# Residue by Residue: A Nanobody Against a Spirochaetota Rrf2 Family Regulator

The target is an Rrf2 family transcriptional regulator from Spirochaetota.

Target sequence: MRVTTKGRYALRALTRLAMQNTEKPTPIKDIAAMENISPEFLEQIFFKLKKAGVISSVRGPGGGFLLAKRPEEITAQAIFEAVGERLDITPCASCADSMASLKSANGDPKECDRLPFCHVHAIWADAAEHIMQFFGNLTVQEILDRHAAPAPTASS

Starting nanobody, numbered sequentially along the chain: QVQLQESGGGLVQAGGSLRLSCAASRSAVGPNTMNWYRQPPGMQRELVATISYMGRAGYADSVKGRFTISRDRARNTVYLQMNSLKPEDTGVYYCNADYIRALSGEVLSYWGQGTQVTVSS

Here is the predicted structure of the unmutated complex.
Amino acid sequence: MRVTTKGRYALRALTRLAMQNTEKPTPIKDIAAMENISPEFLEQIFFKLKKAGVISSVRGPGGGFLLAKRPEEITAQAIFEAVGERLDITPCASCADSMASLKSANGDPKECDRLPFCHVHAIWADAAEHIMQFFGNLTVQEILDRHAAPAPTASS
Amino acid sequence: QVQLQESGGGLVQAGGSLRLSCAASRSAVGPNTMNWYRQPPGMQRELVATISYMGRAGYADSVKGRFTISRDRARNTVYLQMNSLKPEDTGVYYCNADYIRALSGEVLSYWGQGTQVTVSS
């Protein structure tokens, strides 16, 4: 798996937007300044997030962007998918499909022997499942809560 | 809020087959473990089968070889194919989904209302 700059910046920028007042749109240049992301690059990211229904825009003076969903309804996985980020950790994460291709009409498994990490593909499949579970169950609300000061233990 | 709805229960003769389904509400999107439990008459609820998000299945010894759990992630639905049914398989079958929050590790567990399976001799 490789999380590109696009994925990292998408997660940072969306989380920054969620930290703002959800009642008023936030101008994209304010997010870009806060996160030190070029406004041009952030425009590309926000276009994709808007197309995916993660954010909405308000045009005109006082305009900007708002979350289109509650923070507990937006996952890190959804953000990555919106910007075209694939969470495949290796080519071997799809090895079952690759094994079918390698076994061509001849059914010869020799090409599997050329991939030294093929004998460990189950390990990569397990790792892929953990990664998908982590990002798929990581909400923007959880990210916000982690960055906030811990709440006191509830009195009994 | 995740809602689970079981279907496919009913009355069947011993040796017969049933297929249970459990559909999760659209708000249930996200990786989870799906489980089938059953509660025989007058007994405690017991785990029958489990399936991970990526499809790794596990079974109670009493149903191994006869039951098959599967899932369709696109439809948010899990299935239990029950073959070679026995009278001791009689009970209320419950669907369960477990979600684990990424940062806290809190387990969020959701249950369906159950569907009756009755196997007559």

Every structure and every binding effect described here is a computed prediction; nothing has been measured.

1. What happens when two neighbors in CDR3 change together, R101K and A102P? In the starting design, R101 packs against the target's E142. A102 sits against F134 and L138, and its backbone hydrogen-bonds to E142. The first replacement keeps a positive charge, while the second swaps a small side chain for a bulkier, more rigid one.

Result: the pair is favored by the calculation, and the variant becomes the incumbent. K101 still packs on E142. P102 keeps F134 and L138 and adds N137, but its backbone bond to E142 is gone, as is the one from the binder's I100 to N137. Proline's extra nonpolar surface may repay those losses, though the two replacements were not separated.

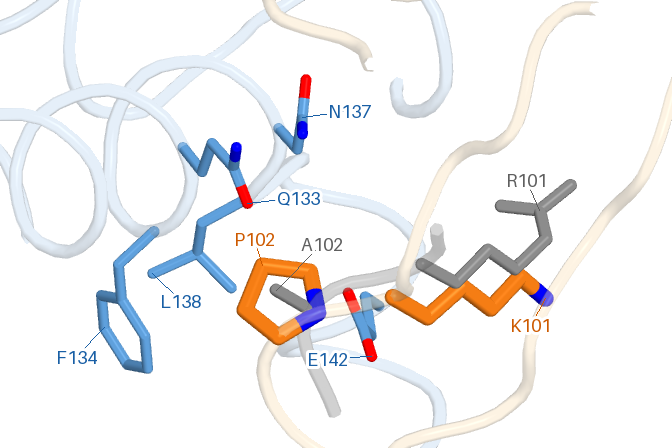
Close-up of R101K and A102P near target residues F134, N137, L138 and E142, with the old side chains in gray, the new ones in orange and the target's residues in blue. In every panel, a dashed line is a polar contact in that particular model; the text counts only contacts that most of the models share.

2. Can the interface take more polar side chains at Y53 in CDR2 and L103 in CDR3? The variant carries Y53H and L103Q. In the incumbent, Y53 makes only marginal contact with the target's E129 and M132. L103 does more: it packs on L138, E142 and R146, and its backbone hydrogen-bonds to E142.

Result: the variant is much less likely to bind, by the model, and the incumbent stays. No reliable placement comes out for either new residue, so there are no new contacts to read. Glutamine is a poorer match than leucine for a nonpolar neighbor such as L138, which may contribute, but the histidine changed at the same time and the blame can't be divided.

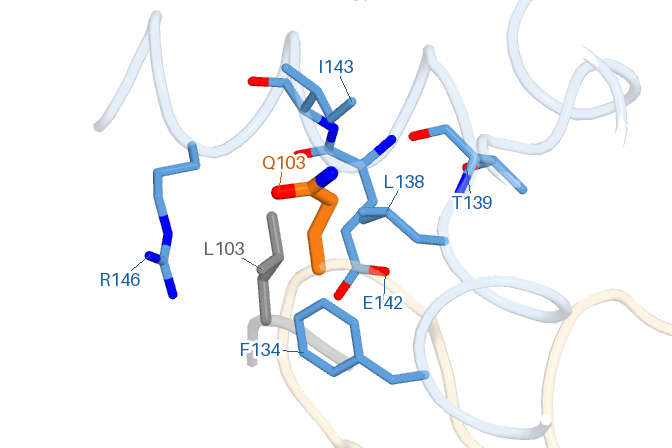
Close-up of L103Q, laid onto the earlier design's pose, near target residues F134, L138, E142 and R146.

3. What does a positive charge do at position 100, at the start of the CDR3 stretch that meets the target? The replacement is I100K. In the incumbent, I100 only grazes the target's N137, so little direct contact is at stake.

Result: I100K is expected to enhance affinity, and it is carried forward. K100 itself still only grazes N137. The larger change is in how the nanobody sits: in CDR1, A28 now packs on E73, V29 packs on N137 and N32 hydrogen-bonds to Q133, while P31 gives up its contacts with Q133, G136 and N137. The gain seems to go with this new placement, but the contacts don't show why lysine would bring it about.

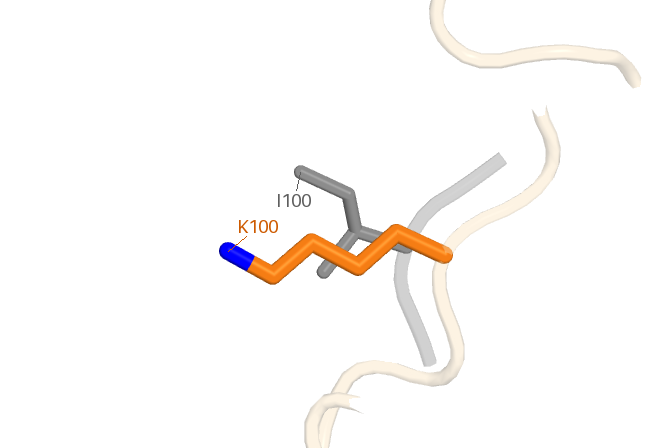
Close-up of I100K, with no target residue close enough to be drawn.

4. How much does the hydroxyl of Y53 matter, and can G30 carry a side chain? This variant combines G30N in CDR1 with Y53F in CDR2. In the shifted pose, G30 offers a backbone hydrogen bond to the target's N137. Y53 is now well engaged: it hydrogen-bonds to Q77, packs on M132 and Q133, and makes a backbone hydrogen bond to E129.

Result: the pair is disfavored by the calculation, and the incumbent is kept. N30 retains the backbone bond to N137, and F53 retains everything except the hydrogen bond to Q77. Phenylalanine has no hydroxyl, so that missing bond is a plausible cause, although a cost from N30 can't be excluded.

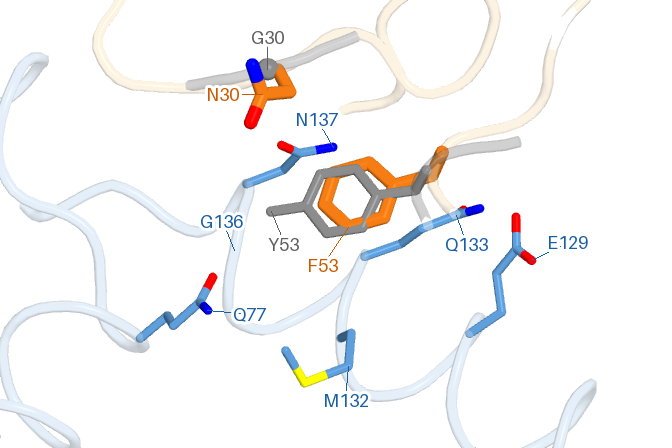
Close-up of Y53F and G30N near target residues Q77, E129, M132, Q133 and N137.

5. Would a smaller residue at 53 and a larger one at 102 suit the target? The replacements are Y53T and P102F. Y53 has the contacts just described, with Q77, E129, M132 and Q133. P102, in CDR3, packs on the target's F134, N137 and L138.

Result: affinity is expected to fall sharply, so neither replacement is kept. The model does not settle on a dependable pose, which leaves no contacts to compare. Threonine lacks tyrosine's aromatic ring, and phenylalanine is bulkier than proline; either could disturb the fit, and the result doesn't say which does.

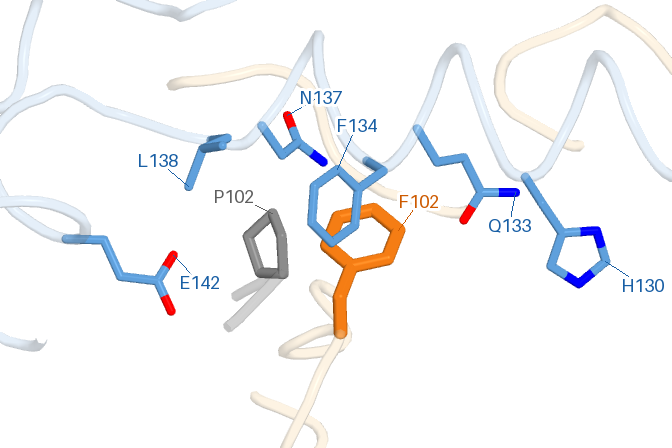
Close-up of P102F, laid onto the earlier design's pose, near target residues F134, N137, L138 and E142.

6. Is an aromatic ring a fair exchange for methionine at position 54? The variant is M54F, in CDR2. In the incumbent, M54 packs on the target's A128, E129 and M132, and its backbone hydrogen-bonds to E129.

Result: M54F is less likely to bind, by the model, and M54 remains. F54 reproduces all of M54's own contacts, so the difference lies elsewhere. The nanobody shifts: A28 leaves E73, V29 and G30 lose N137, and P31 packs on M132, Q133 and G136 instead. One reading is that the rigid ring fits less easily than flexible methionine and pushes CDR1 out of its preferred place.

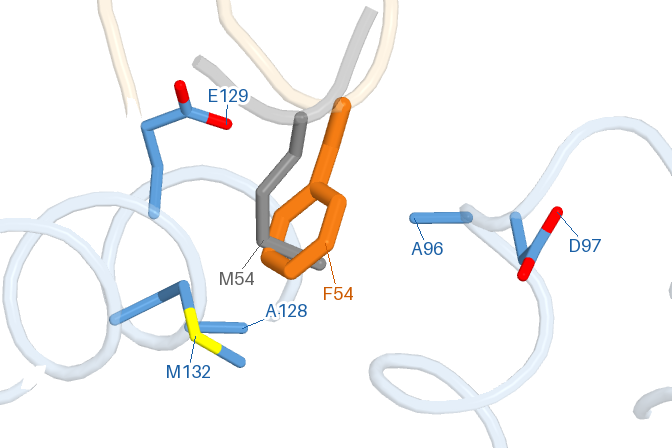
Close-up of M54F near target residues A128, E129 and M132.

7. Does K101 need to be lysine, or will histidine serve? The variant is K101H, in CDR3. K101 packs on the target's E142, a negatively charged residue that also receives backbone hydrogen bonds from the binder's L103 and S104.

Result: K101H is strongly disfavored by the calculation, and lysine stays. H101 packs on E142 and even hydrogen-bonds to it, and R56 picks up packing on A125. Yet the backbone bonds from L103 and S104 to E142 both disappear. The likely lesson is that one new side-chain bond does not make up for two lost backbone bonds.

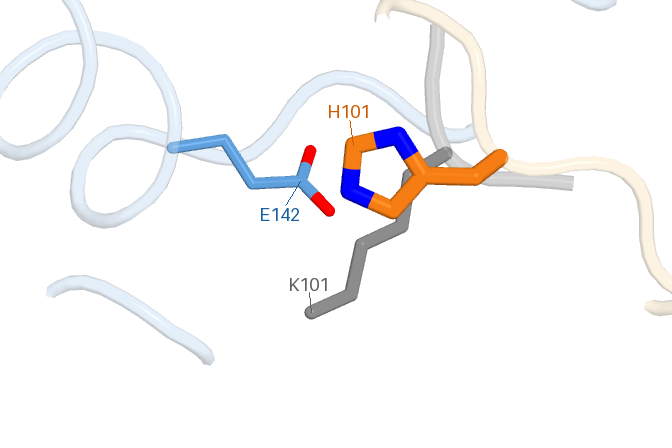
Close-up of K101H near target residue E142.

8. What if both CDR2 and CDR3 trade a nonpolar side chain for a polar or charged one? This variant has M54N and L103K. M54 packs on the target's A128, E129 and M132, with a backbone hydrogen bond to E129. L103 packs on F134, L138, E142 and R146, with a backbone hydrogen bond to E142.

Result: the model predicts a large loss of affinity, and the incumbent is unchanged. Neither new residue is placed with any confidence. Both positions give up nonpolar surface, so the pair alone cannot show where the damage arises.

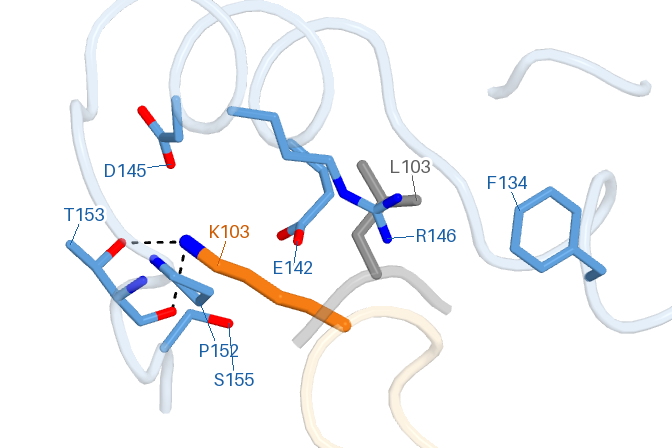
Close-up of L103K near target residues F134, E142, D145 and R146.

9. What does L103K do by itself? Here M54 is left alone, and only the CDR3 leucine, with its contacts to the target's F134, L138, E142 and R146, is replaced.

Result: the single replacement is still far less likely to bind, by the model, and it is dropped. Again there is no trustworthy pose. So L103K is enough to bring a large predicted loss, while the effect of M54N remains unknown. Lysine puts a positive charge where leucine met nonpolar F134 and L138, and close to the positively charged R146, which probably outweighs any attraction to E142.

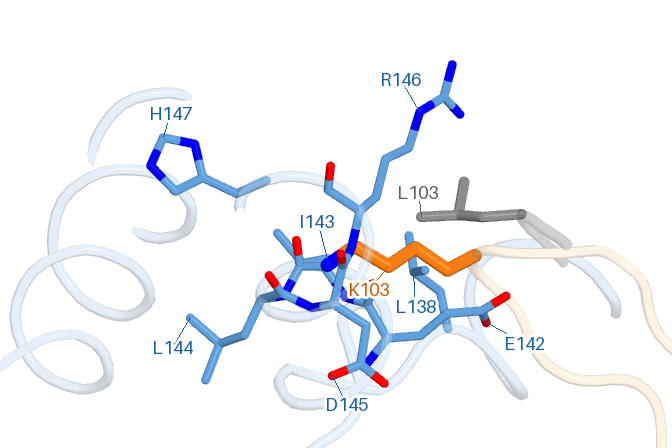
Close-up of L103K, laid onto the earlier design's pose, near target residues L138, E142, I143 and R146.

10. Can an empty spot in CDR2 be put to use? The replacement is G55N. G55 has no lasting contact with the target, so asparagine adds a polar side chain where there was none.

Result: the calculation sees essentially no difference, and the incumbent keeps its glycine. N55 comes just within reach of the target's E129 without forming a firm contact. That slight touch fits a neutral outcome.

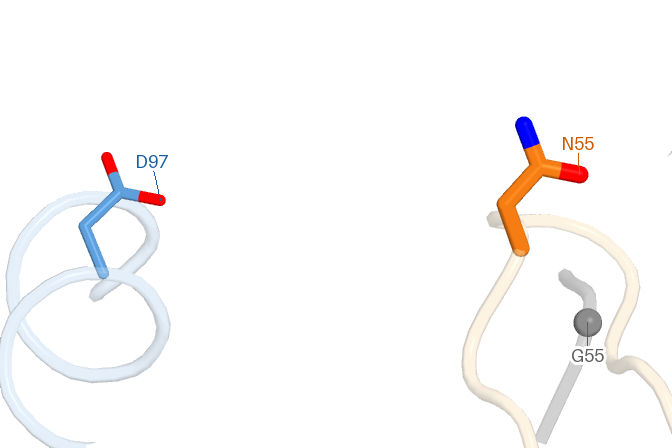
Close-up of G55N near target residue D97.

11. Does position 30 accept a longer polar side chain? The variant is G30Q, in CDR1. The glycine's one contribution is its backbone hydrogen bond to the target's N137.

Result: G30Q is favored by the calculation and becomes part of the incumbent. The backbone bond to N137 survives, while N32 no longer packs on Q133. No new contact from the glutamine side chain appears, so the contacts leave the gain unexplained.

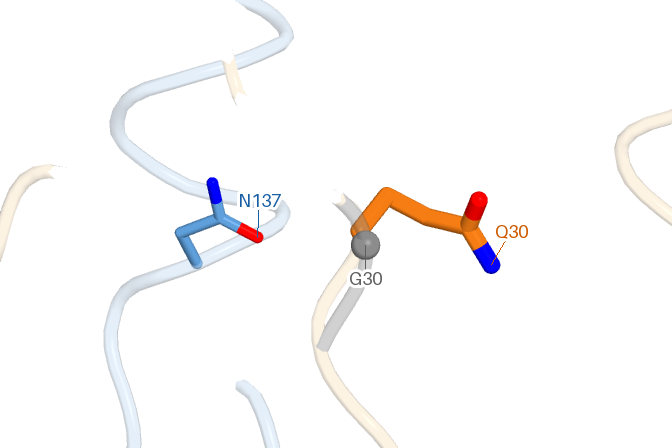
Close-up of G30Q near target residue N137.

12. How much of the CDR3 contact depends on proline at 102? The variant, P102A, trims the side chain that packs on the target's F134, N137 and L138.

Result: affinity is expected to drop heavily, and the proline stays. A102 keeps F134 and L138 and regains a backbone hydrogen bond to E142, and N32 packs on Q133 once more. What goes missing is the packing on N137. The smaller nonpolar surface of alanine is the likeliest reason, and here no other replacement clouds the comparison.

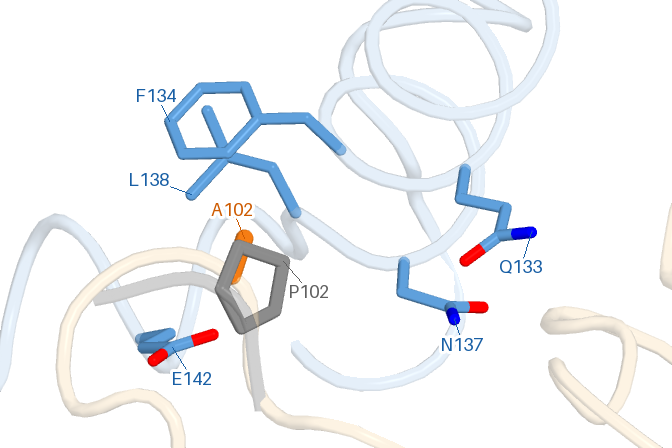
Close-up of P102A near target residues F134, N137, L138 and E142.

13. If glutamine is accepted at position 30, is a large aromatic residue accepted too? The variant is Q30Y. Q30 contributes a backbone hydrogen bond to the target's N137.

Result: Q30Y is far less likely to bind, by the model, and Q30 is retained. The backbone bond to N137 is lost and Y30 only skims that residue, although N32 regains packing on Q133. The bulk of the tyrosine ring may keep the backbone from its partner.

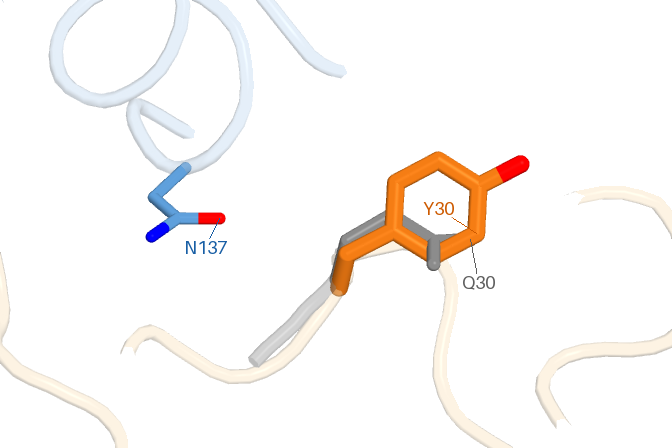
Close-up of Q30Y near target residue N137.

14. Could larger aromatic residues fill more space at 54 and 102 together? The replacements are M54Y in CDR2 and P102W in CDR3. M54 packs on the target's E129 and M132 and gives a backbone hydrogen bond to E129, while P102 packs on F134, N137 and L138.

Result: the pair is heavily disfavored by the calculation, and the incumbent holds. Neither aromatic residue finds a secure predicted placement. Too much bulk is a reasonable suspicion, but the pair doesn't reveal whether one replacement or both are responsible.

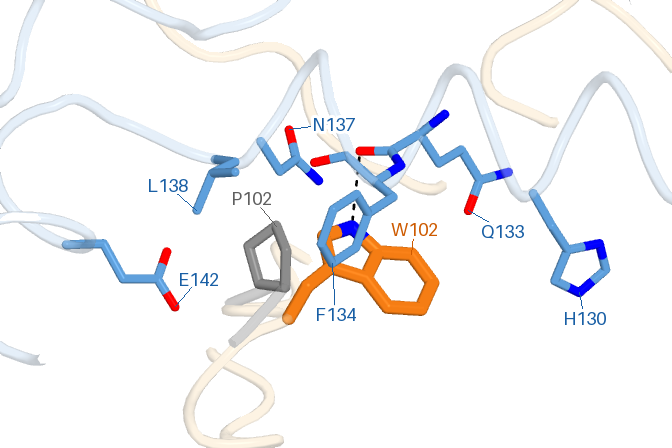
Close-up of P102W near target residues F134, N137, L138 and E142.

15. Does a residue at the edge of the interface matter? The variant is S27L, in CDR1, where S27 has only slight contact with the target's E73.

Result: S27L is expected to reduce affinity greatly, and the serine is kept. L27 has no lasting contact with the target, while S104 gains a hydrogen bond to E142. Nonpolar leucine is a poor neighbor for charged E73, but so small a lost contact hardly accounts for so large a predicted effect.

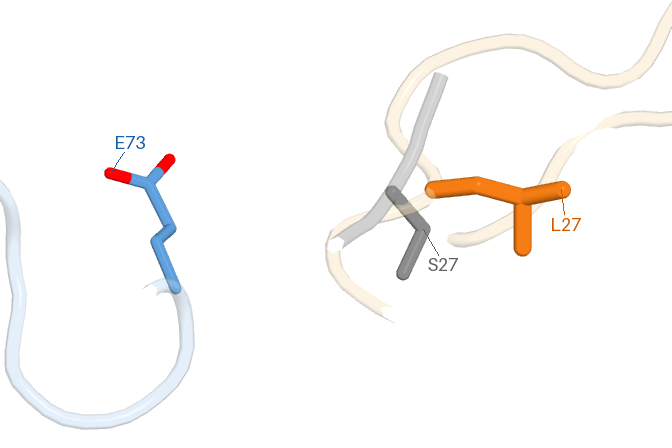
Close-up of S27L near target residue E73.

The overall best is the incumbent from the G30Q trial, which carries G30Q, I100K, R101K and A102P. It is predicted to bind far better than the starting design, with moderate confidence in its modelled interface.

Final sequence: QVQLQESGGGLVQAGGSLRLSCAASRSAVQPNTMNWYRQPPGMQRELVATISYMGRAGYADSVKGRFTISRDRARNTVYLQMNSLKPEDTGVYYCNADYKKPLSGEVLSYWGQGTQVTVSS

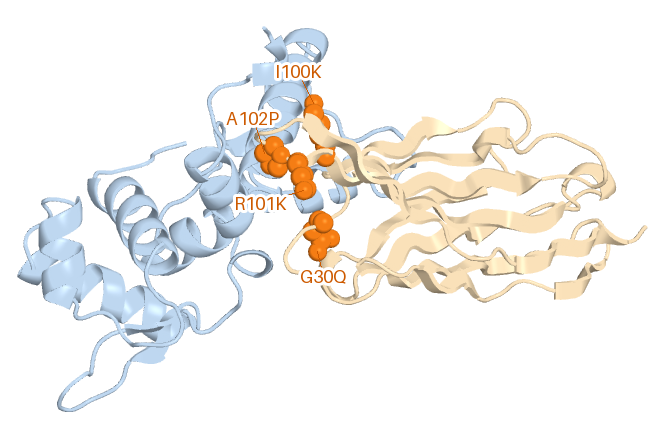
The whole final complex, with the target in pale blue, the binder in pale orange and the side chains that differ from the start shown as orange spheres.

What does this target want from a binder? The predictions favor a CDR3 that meets the surface around F134, N137, L138 and E142 with a mix of nonpolar packing and backbone hydrogen bonds. Position 103 calls for a nonpolar side chain such as leucine; lysine there is costly by itself, and glutamine did poorly in a pair. Position 102 favors proline over alanine, while phenylalanine and tryptophan failed only in company. At 101, lysine beside E142 is preferred to histidine. Lysine also does better than isoleucine at 100, for reasons the contacts don't reveal.

In CDR2, methionine at 54 is favored over phenylalanine, and its backbone bond to E129 is worth keeping. Tyrosine at 53 looks useful for its ring and its bond to Q77, but its replacements were always tested in pairs. Position 55 seems indifferent to asparagine.

In CDR1, glutamine at 30 is favored over both glycine and tyrosine, and serine at 27 over leucine. The predictions advise against charge at 103, against bulk at 30, and against judging a replacement by its own contacts alone: H101 gained a bond and F54 kept all of its contacts, yet both variants were predicted to bind less well.